# Substitutions in a minibinder against a Thermicanus HPr protein

Our target was the HPr family phosphocarrier protein from Thermicanus.

Target sequence: MVHQKEITVDRPLGSNDIATIVSVSNEFQSEIHIRKENKQVNLKSHLGVYSLRLAKNDEVTIICHGPDSEVALNTVVRYFMDEKPLSYSRKQ

Starting binder sequence: DEILDELLRDVFDDLEDADDPDEIREYVEIFVELVDDYSEENGVDDREVRRVFRELERYLASR

Nothing here was measured; every structure and every effect on binding was predicted.

## 1. Glu33 to Ile, Glu41 to Ser

With Glu33 to Ile and Glu41 to Ser, the binder was predicted to bind less readily than the starting design, our baseline. Glu33 had rested against target Tyr50 and formed a salt bridge with target Arg53, while Glu41 had hydrogen-bonded to target Ser15 and Asn16. Isoleucine cannot make a salt bridge, and serine has a short reach. But the variant could not be placed reliably on the target, so these remained possible explanations only.

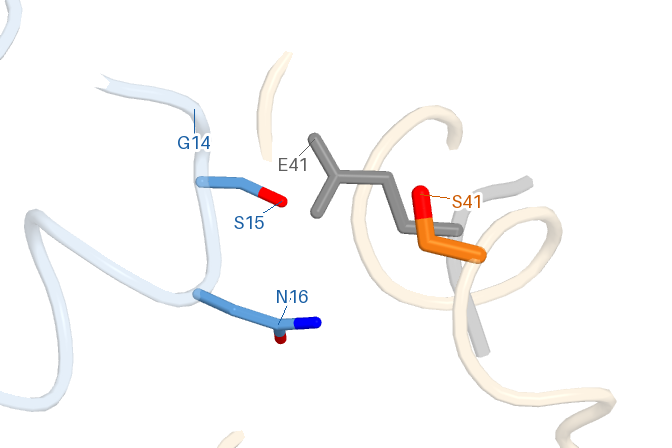
Binder Glu41 to Ser beside target Gly14, Ser15 and Asn16, with the old side chain in gray, the new in orange and the target in blue. In every panel, a dashed line is a polar contact in that particular model; the text follows the consensus of the predictions, so the two can differ.

## 2. Ile30 to Phe, Glu41 to Thr

After Ile30 to Phe and Glu41 to Thr, the modelled interface was plausibly less stable. Ile30, on the binder's second helix, had nestled against target Leu47, Tyr50 and Ser51. A phenyl ring may have been too bulky there, although with Glu41 also shortened and no dependable structure, we could not assign the loss.

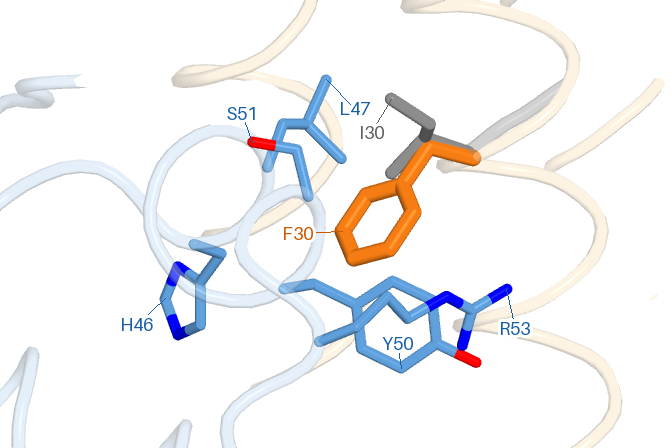
Binder Ile30 to Phe, overlaid on the baseline pose, near target Leu47, Tyr50 and Ser51.

## 3. Leu7 to His, Glu41 to Lys

Next came Leu7 to His with Glu41 to Lys, and the prediction was reduced binding. Leu7, on the binder's first helix, had leaned on target His46. Histidine made that position more polar, and lysine reversed the charge facing target Ser15 and Asn16. The binding geometry was too uncertain to say which mattered, and the starting design remained the baseline.

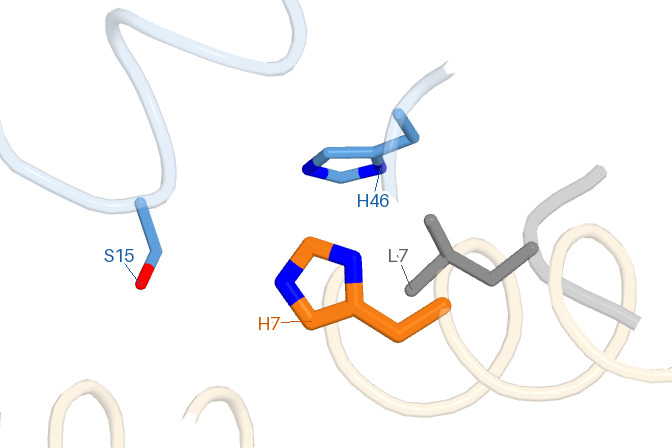
Binder Leu7 to His, with target Ser15 and His46.

## 4. Asp10 to Glu

Asp10 to Glu appeared to improve predicted binding greatly. On the binder's first helix, the aspartate had reached only target His46. The glutamate lay against target Ser45, His46 and Leu47, hydrogen-bonding to Ser45 and His46 and to the backbone of His46 and Leu47. Elsewhere, target Tyr50 gained packing from binder Asp37 and lost it from binder Ile30.

Why would one extra methylene matter so much? Here a target loop runs into a helix, and the exposed backbone amides at the start of a helix welcome a negative charge. The longer side chain probably brought its carboxylate within reach of them. This variant became the baseline.

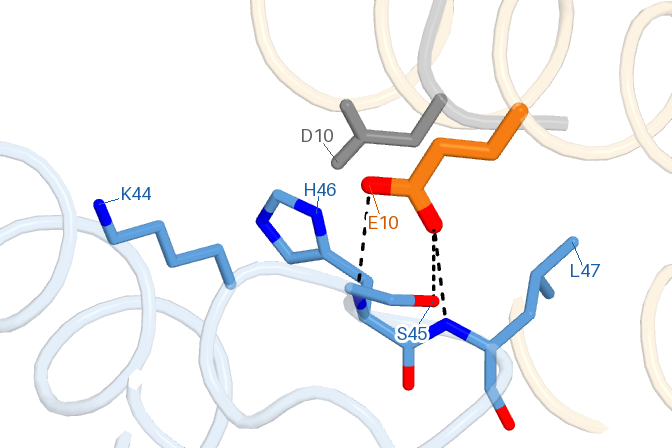
Binder Asp10 to Glu beside target Lys44, Ser45, His46 and Leu47.

## 5. Tyr38 to Ala, Asn42 to His

With Tyr38 to Ala and Asn42 to His, predicted affinity fell sharply. In the baseline, Tyr38 had touched target Ser15, and Asn42 had hydrogen-bonded to target Asn16. Removing one ring and introducing another may have spoiled the fit at this end of the second helix, but no trustworthy complex emerged to show it.

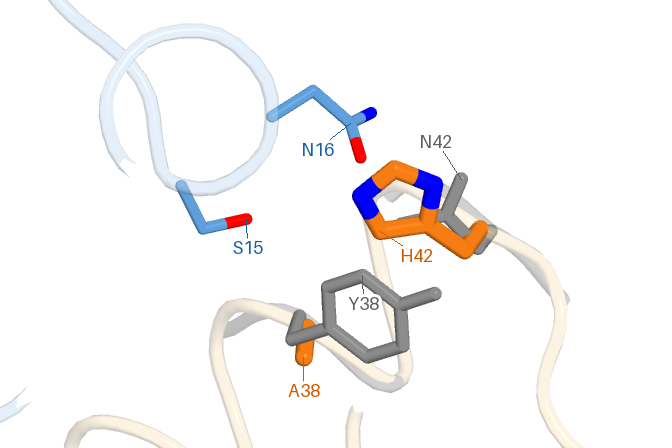
Binder Tyr38 to Ala and Asn42 to His, overlaid on the baseline pose, with target Ser15 and Asn16.

## 6. Glu6 to Asn, Asn42 to Gln

Were Glu6 changed to Asn and Asn42 to Gln, the prediction ran, recognition of the target would deteriorate badly. Glu6 had rested on target His46, whereas Asn6 found no lasting partner. Gln42 only grazed target Asn16, without the earlier hydrogen bond. Hydrogen bonds from binder Glu10 to target His46 and from binder Glu41 to target Asn16 also vanished, suggesting that the disturbance had spread to neighbouring residues.

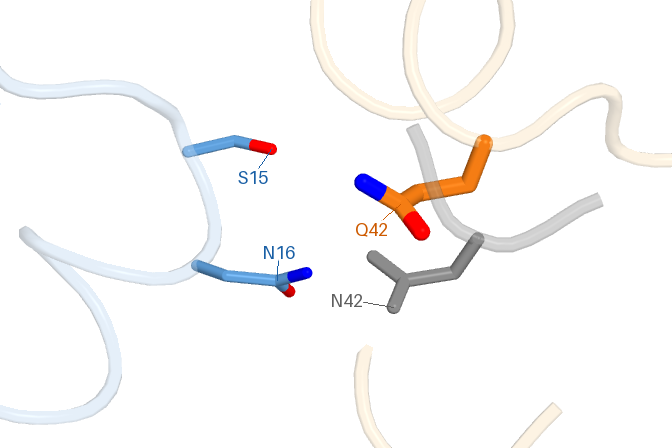
Binder Asn42 to Gln near target Ser15 and Asn16.

## 7. Leu7 to Met, Val11 to Thr

Carrying Leu7 to Met and Val11 to Thr, the binder was expected to bind far less readily. The contacts hardly explained this. Met7 kept target His46 and added target Leu47, Thr11 met Leu47 as valine had, and binder Ile30 slipped off target Ser51. Perhaps a hydroxyl against a hydrophobic leucine was costly, or perhaps methionine's flexibility was.

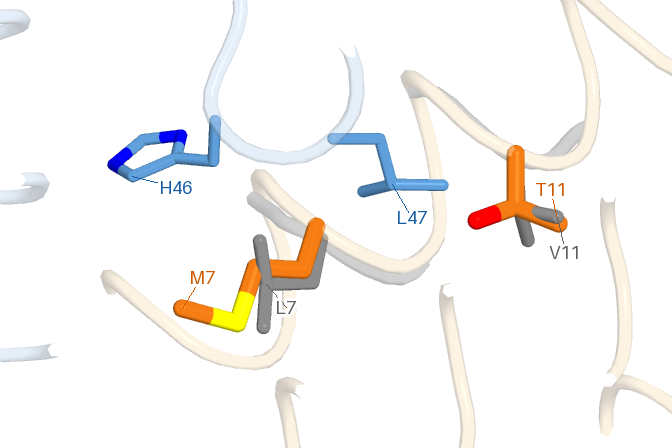
Binder Leu7 to Met and Val11 to Thr, with target His46 and Leu47.

## 8. Ile30 to Val, Phe31 to Glu

Following Ile30 to Val and Phe31 to Glu, the computed interface was plausibly much less stable. Both original residues had pressed against target Leu47, and Ile30 against target Ser51 too. Valine offered less hydrophobic surface, and glutamate brought a charge that would be expensive to bury. Either could have contributed, and the variant settled into no convincing position.

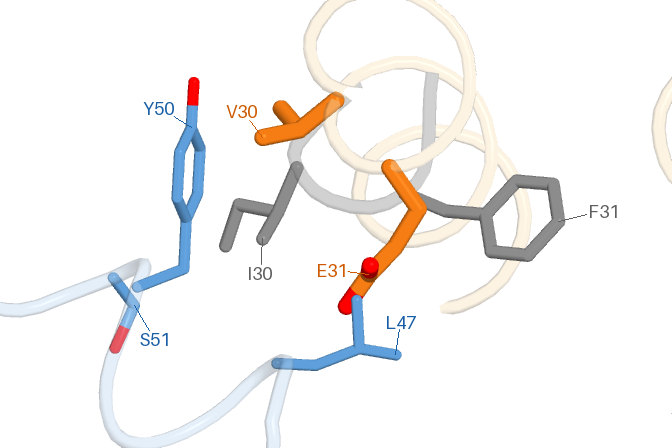
Binder Ile30 to Val and Phe31 to Glu, overlaid on the baseline pose, near target Leu47, Tyr50 and Ser51.

## 9. Leu7 to Lys, Glu41 to Ser

We then looked at Leu7 to Lys with Glu41 to Ser, where the prediction was greatly reduced binding. Leu7 had packed against target His46, and Glu41 had hydrogen-bonded to the side chains and backbone of target Ser15 and Asn16. The new contacts were unresolved. As with histidine earlier, a polar residue may have suited binder position 7 poorly, but Glu41 had changed both times.

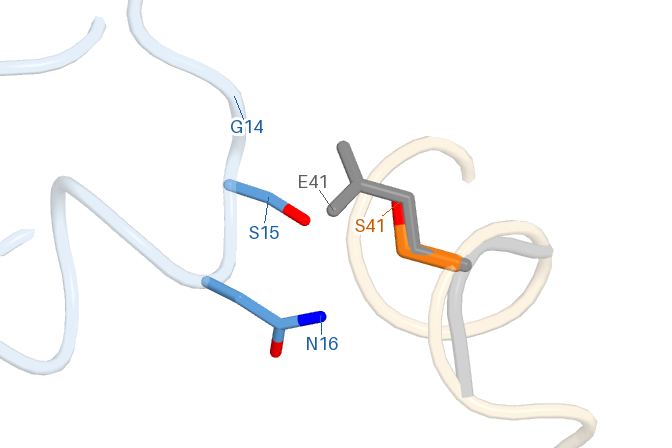
Binder Glu41 to Ser, overlaid on the baseline pose, beside target Gly14, Ser15 and Asn16.

## 10. Ile3 to Met, Asp37 to Glu

Ile3 to Met with Asp37 to Glu appeared to improve modelled binding. Ile3 had merely brushed target Ala19 and His46; Met3 settled against His46, which binder Glu6 no longer packed against. Glu37 kept the hydrogen bond to target Tyr50, but traded packing there for packing against target Ser15 and a hydrogen bond to its backbone. Extra reach may have helped at either position. Both substitutions joined Glu10 in the new baseline.

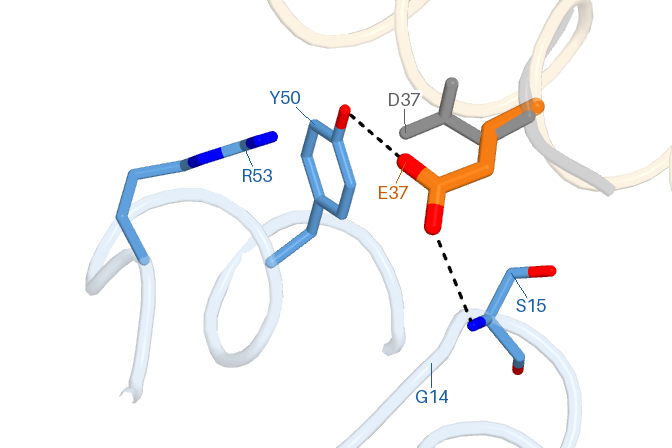
Binder Asp37 to Glu among target Gly14, Ser15, Tyr50 and Arg53.

## 11. Tyr27 to His, Leu34 to Phe

For Tyr27 to His with Leu34 to Phe, predicted affinity increased. Binder position 27 had no persistent target contact before or after. Leu34 had touched target His46, Leu47 and Tyr50, and Phe34 kept these while extending to target Ser15 and Ile18. Binder Leu7 also gained target Leu47, and binder Ile30 regained target Tyr50.

A broad ring spanning two target helices was the tempting explanation, although it was never tested alone. Both substitutions were carried into the baseline.

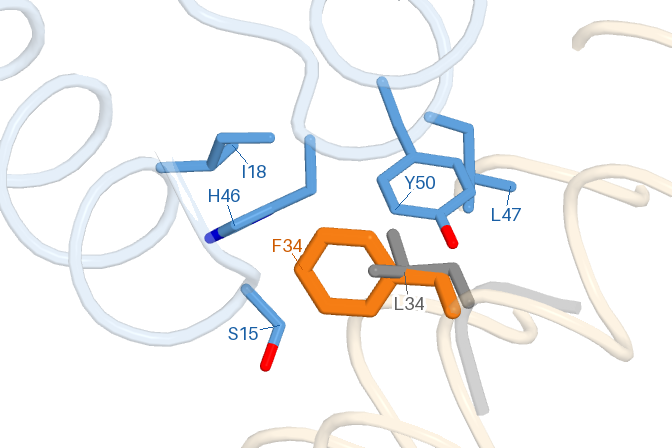
Binder Leu34 to Phe among target Ser15, Ile18, His46, Leu47 and Tyr50.

## 12. Phe34 to Val, Tyr38 to Pro

If Phe34 went to Val and Tyr38 to Pro, recognition was expected to deteriorate severely. Valine was probably too small to span the target surface from Ile18 to Tyr50 as the ring had. Tyr38 had only skimmed target Ser15 and Asn16, but proline lacks a backbone amide hydrogen and could have distorted the binder's second helix. We had no reliable structure in which to check either idea.

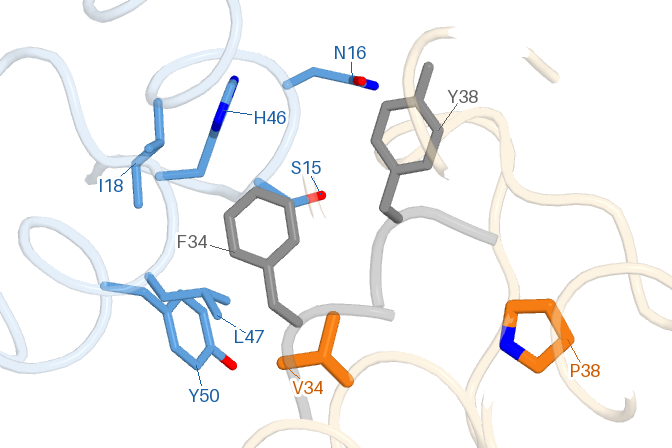
Binder Phe34 to Val and Tyr38 to Pro, overlaid on the baseline pose, with target Ser15, Asn16, Ile18, His46, Leu47 and Tyr50.

## 13. Glu41 to Ala

With Glu41 to Ala alone, the binder was predicted to bind about as before. Its hydrogen bonds from this position to target Ser15 and Asn16 disappeared, leaving faint contact with Asn16. Such bonds may gain little over bonds to water. That cast suspicion on the partner substitutions in the earlier Glu41 variants, though those had different baselines. The baseline kept Glu41.

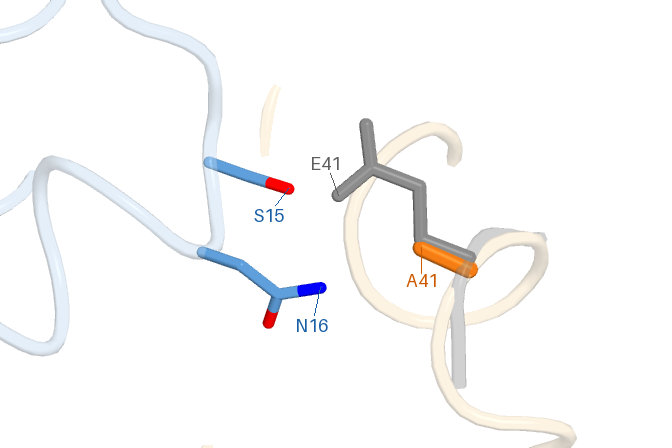
Binder Glu41 to Ala near target Ser15 and Asn16.

## 14. Glu10 to Lys

After Glu10 to Lys, the predicted interface was plausibly far less stable. Glu10 had gripped target Ser45, His46 and Leu47, and with lysine no credible binding arrangement was found. A positive amine cannot accept hydrogen bonds from backbone amides. Taken with the aspartate comparison, this suggested that the site needed both reach and negative charge.

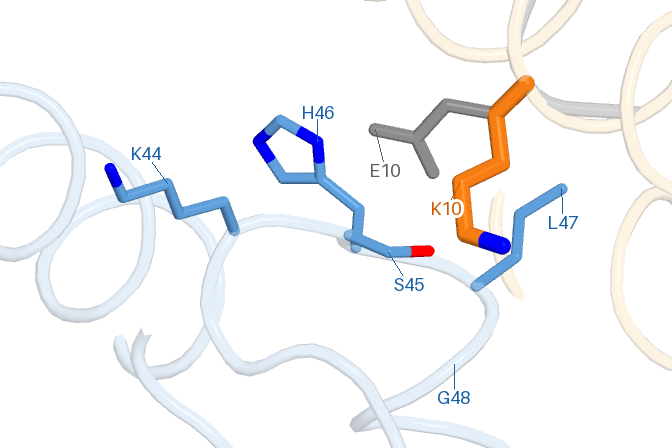
Binder Glu10 to Lys, overlaid on the baseline pose, beside target Lys44 through Gly48.

## 15. Leu7 to Arg, Asp14 to Glu

We turned to Leu7 to Arg with Asp14 to Glu, and the computed verdict was much weaker binding. Leu7 had lain against target His46 and Leu47, while Asp14 had scarcely reached Leu47. The variant's placement was uncertain. A bulky, charged side chain in a packed site seemed the likelier problem, in keeping with the other losses involving Leu7, but Glu14 could not be excluded.

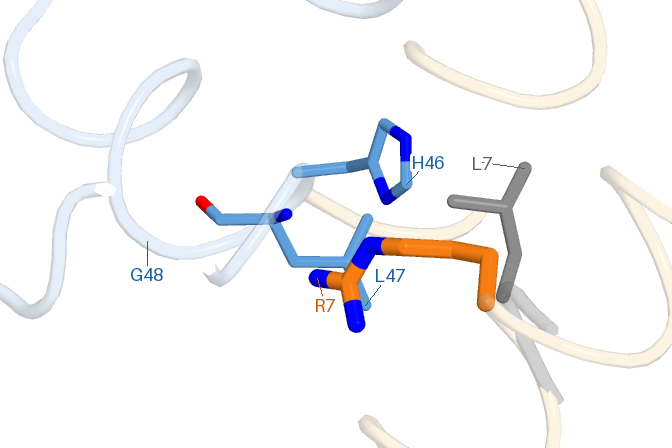
Binder Leu7 to Arg, overlaid on the baseline pose, near target His46, Leu47 and Gly48.

## 16. Phe31 to Tyr, Asn42 to Gln

Phe31 to Tyr with Asn42 to Gln appeared to impair predicted binding. Tyr31 still met target Leu47, and Gln42 still hydrogen-bonded to target Asn16, so the contacts left the loss unexplained. A partly buried hydroxyl or a more flexible side chain might have carried a cost.

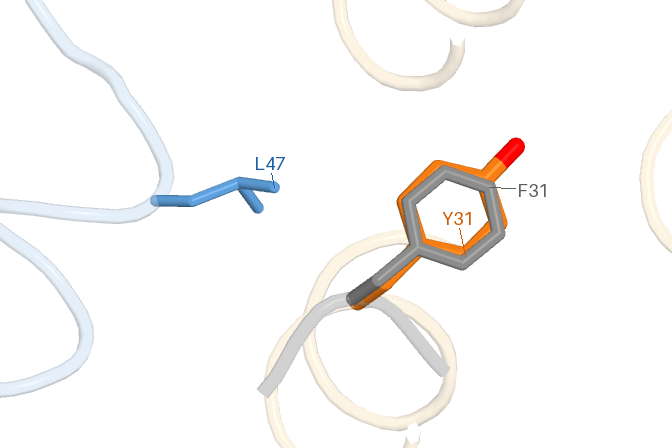
Binder Phe31 to Tyr beside target Leu47.

## 17. Glu16 to Asp

With Glu16 to Asp, predicted affinity was roughly maintained. Neither side chain, on the binder's first helix, made sustained contact with the target, and the charge was conserved. The baseline stayed as it was.

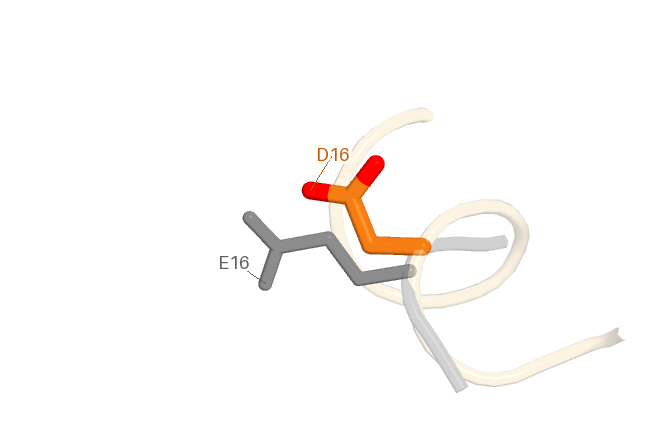
Binder Glu16 to Asp, with no target residue near enough to draw.

## The resulting design

The best design was variant 11, predicted to bind far better than the start. It carried Ile3 to Met, Asp10 to Glu, Tyr27 to His, Leu34 to Phe and Asp37 to Glu, and its interface was modelled with confidence.

Final binder sequence: DEMLDELLREVFDDLEDADDPDEIREHVEIFVEFVDEYSEENGVDDREVRRVFRELERYLASR

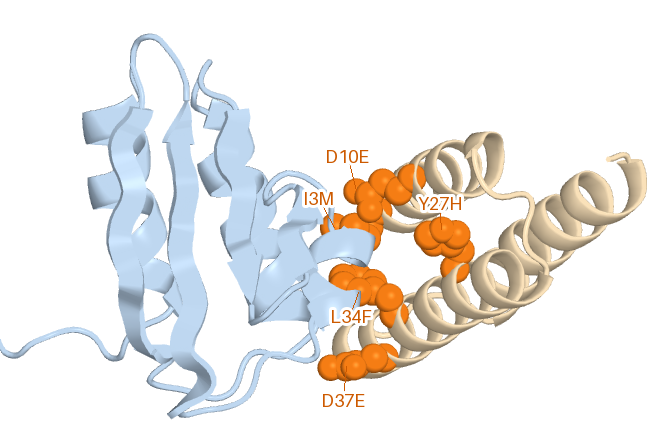
The whole final complex, with the target pale blue, the binder pale orange and side chains that differ from the start as orange spheres.

So what did this target want? Most clearly, the predictions favored glutamate at binder position 10, long enough to reach the backbone of target His46 and Leu47. Around those target residues they favored hydrophobic side chains: binder Met3, Leu7, Val11, Ile30 and Phe31, with Phe34 stretching across to target Ile18 and Tyr50. Those preferences rested on paired substitutions and were individually less certain.

On the polar side, the favored design had binder Glu37 linking target Ser15 and Tyr50, and binder Asn42 bonding to target Asn16. Binder Glu33 and the untested Glu26 formed salt bridges with target Arg53 and Lys39, respectively. Binder Glu41, despite its hydrogen bonds, tolerated alanine.

The predictions argued against shortening the binder's Glu10 or reversing its charge. More tentatively, they disfavored polar or charged residues in the hydrophobic patch around target Leu47, larger side chains at binder position 42, a small one at position 34, and proline within the second helix.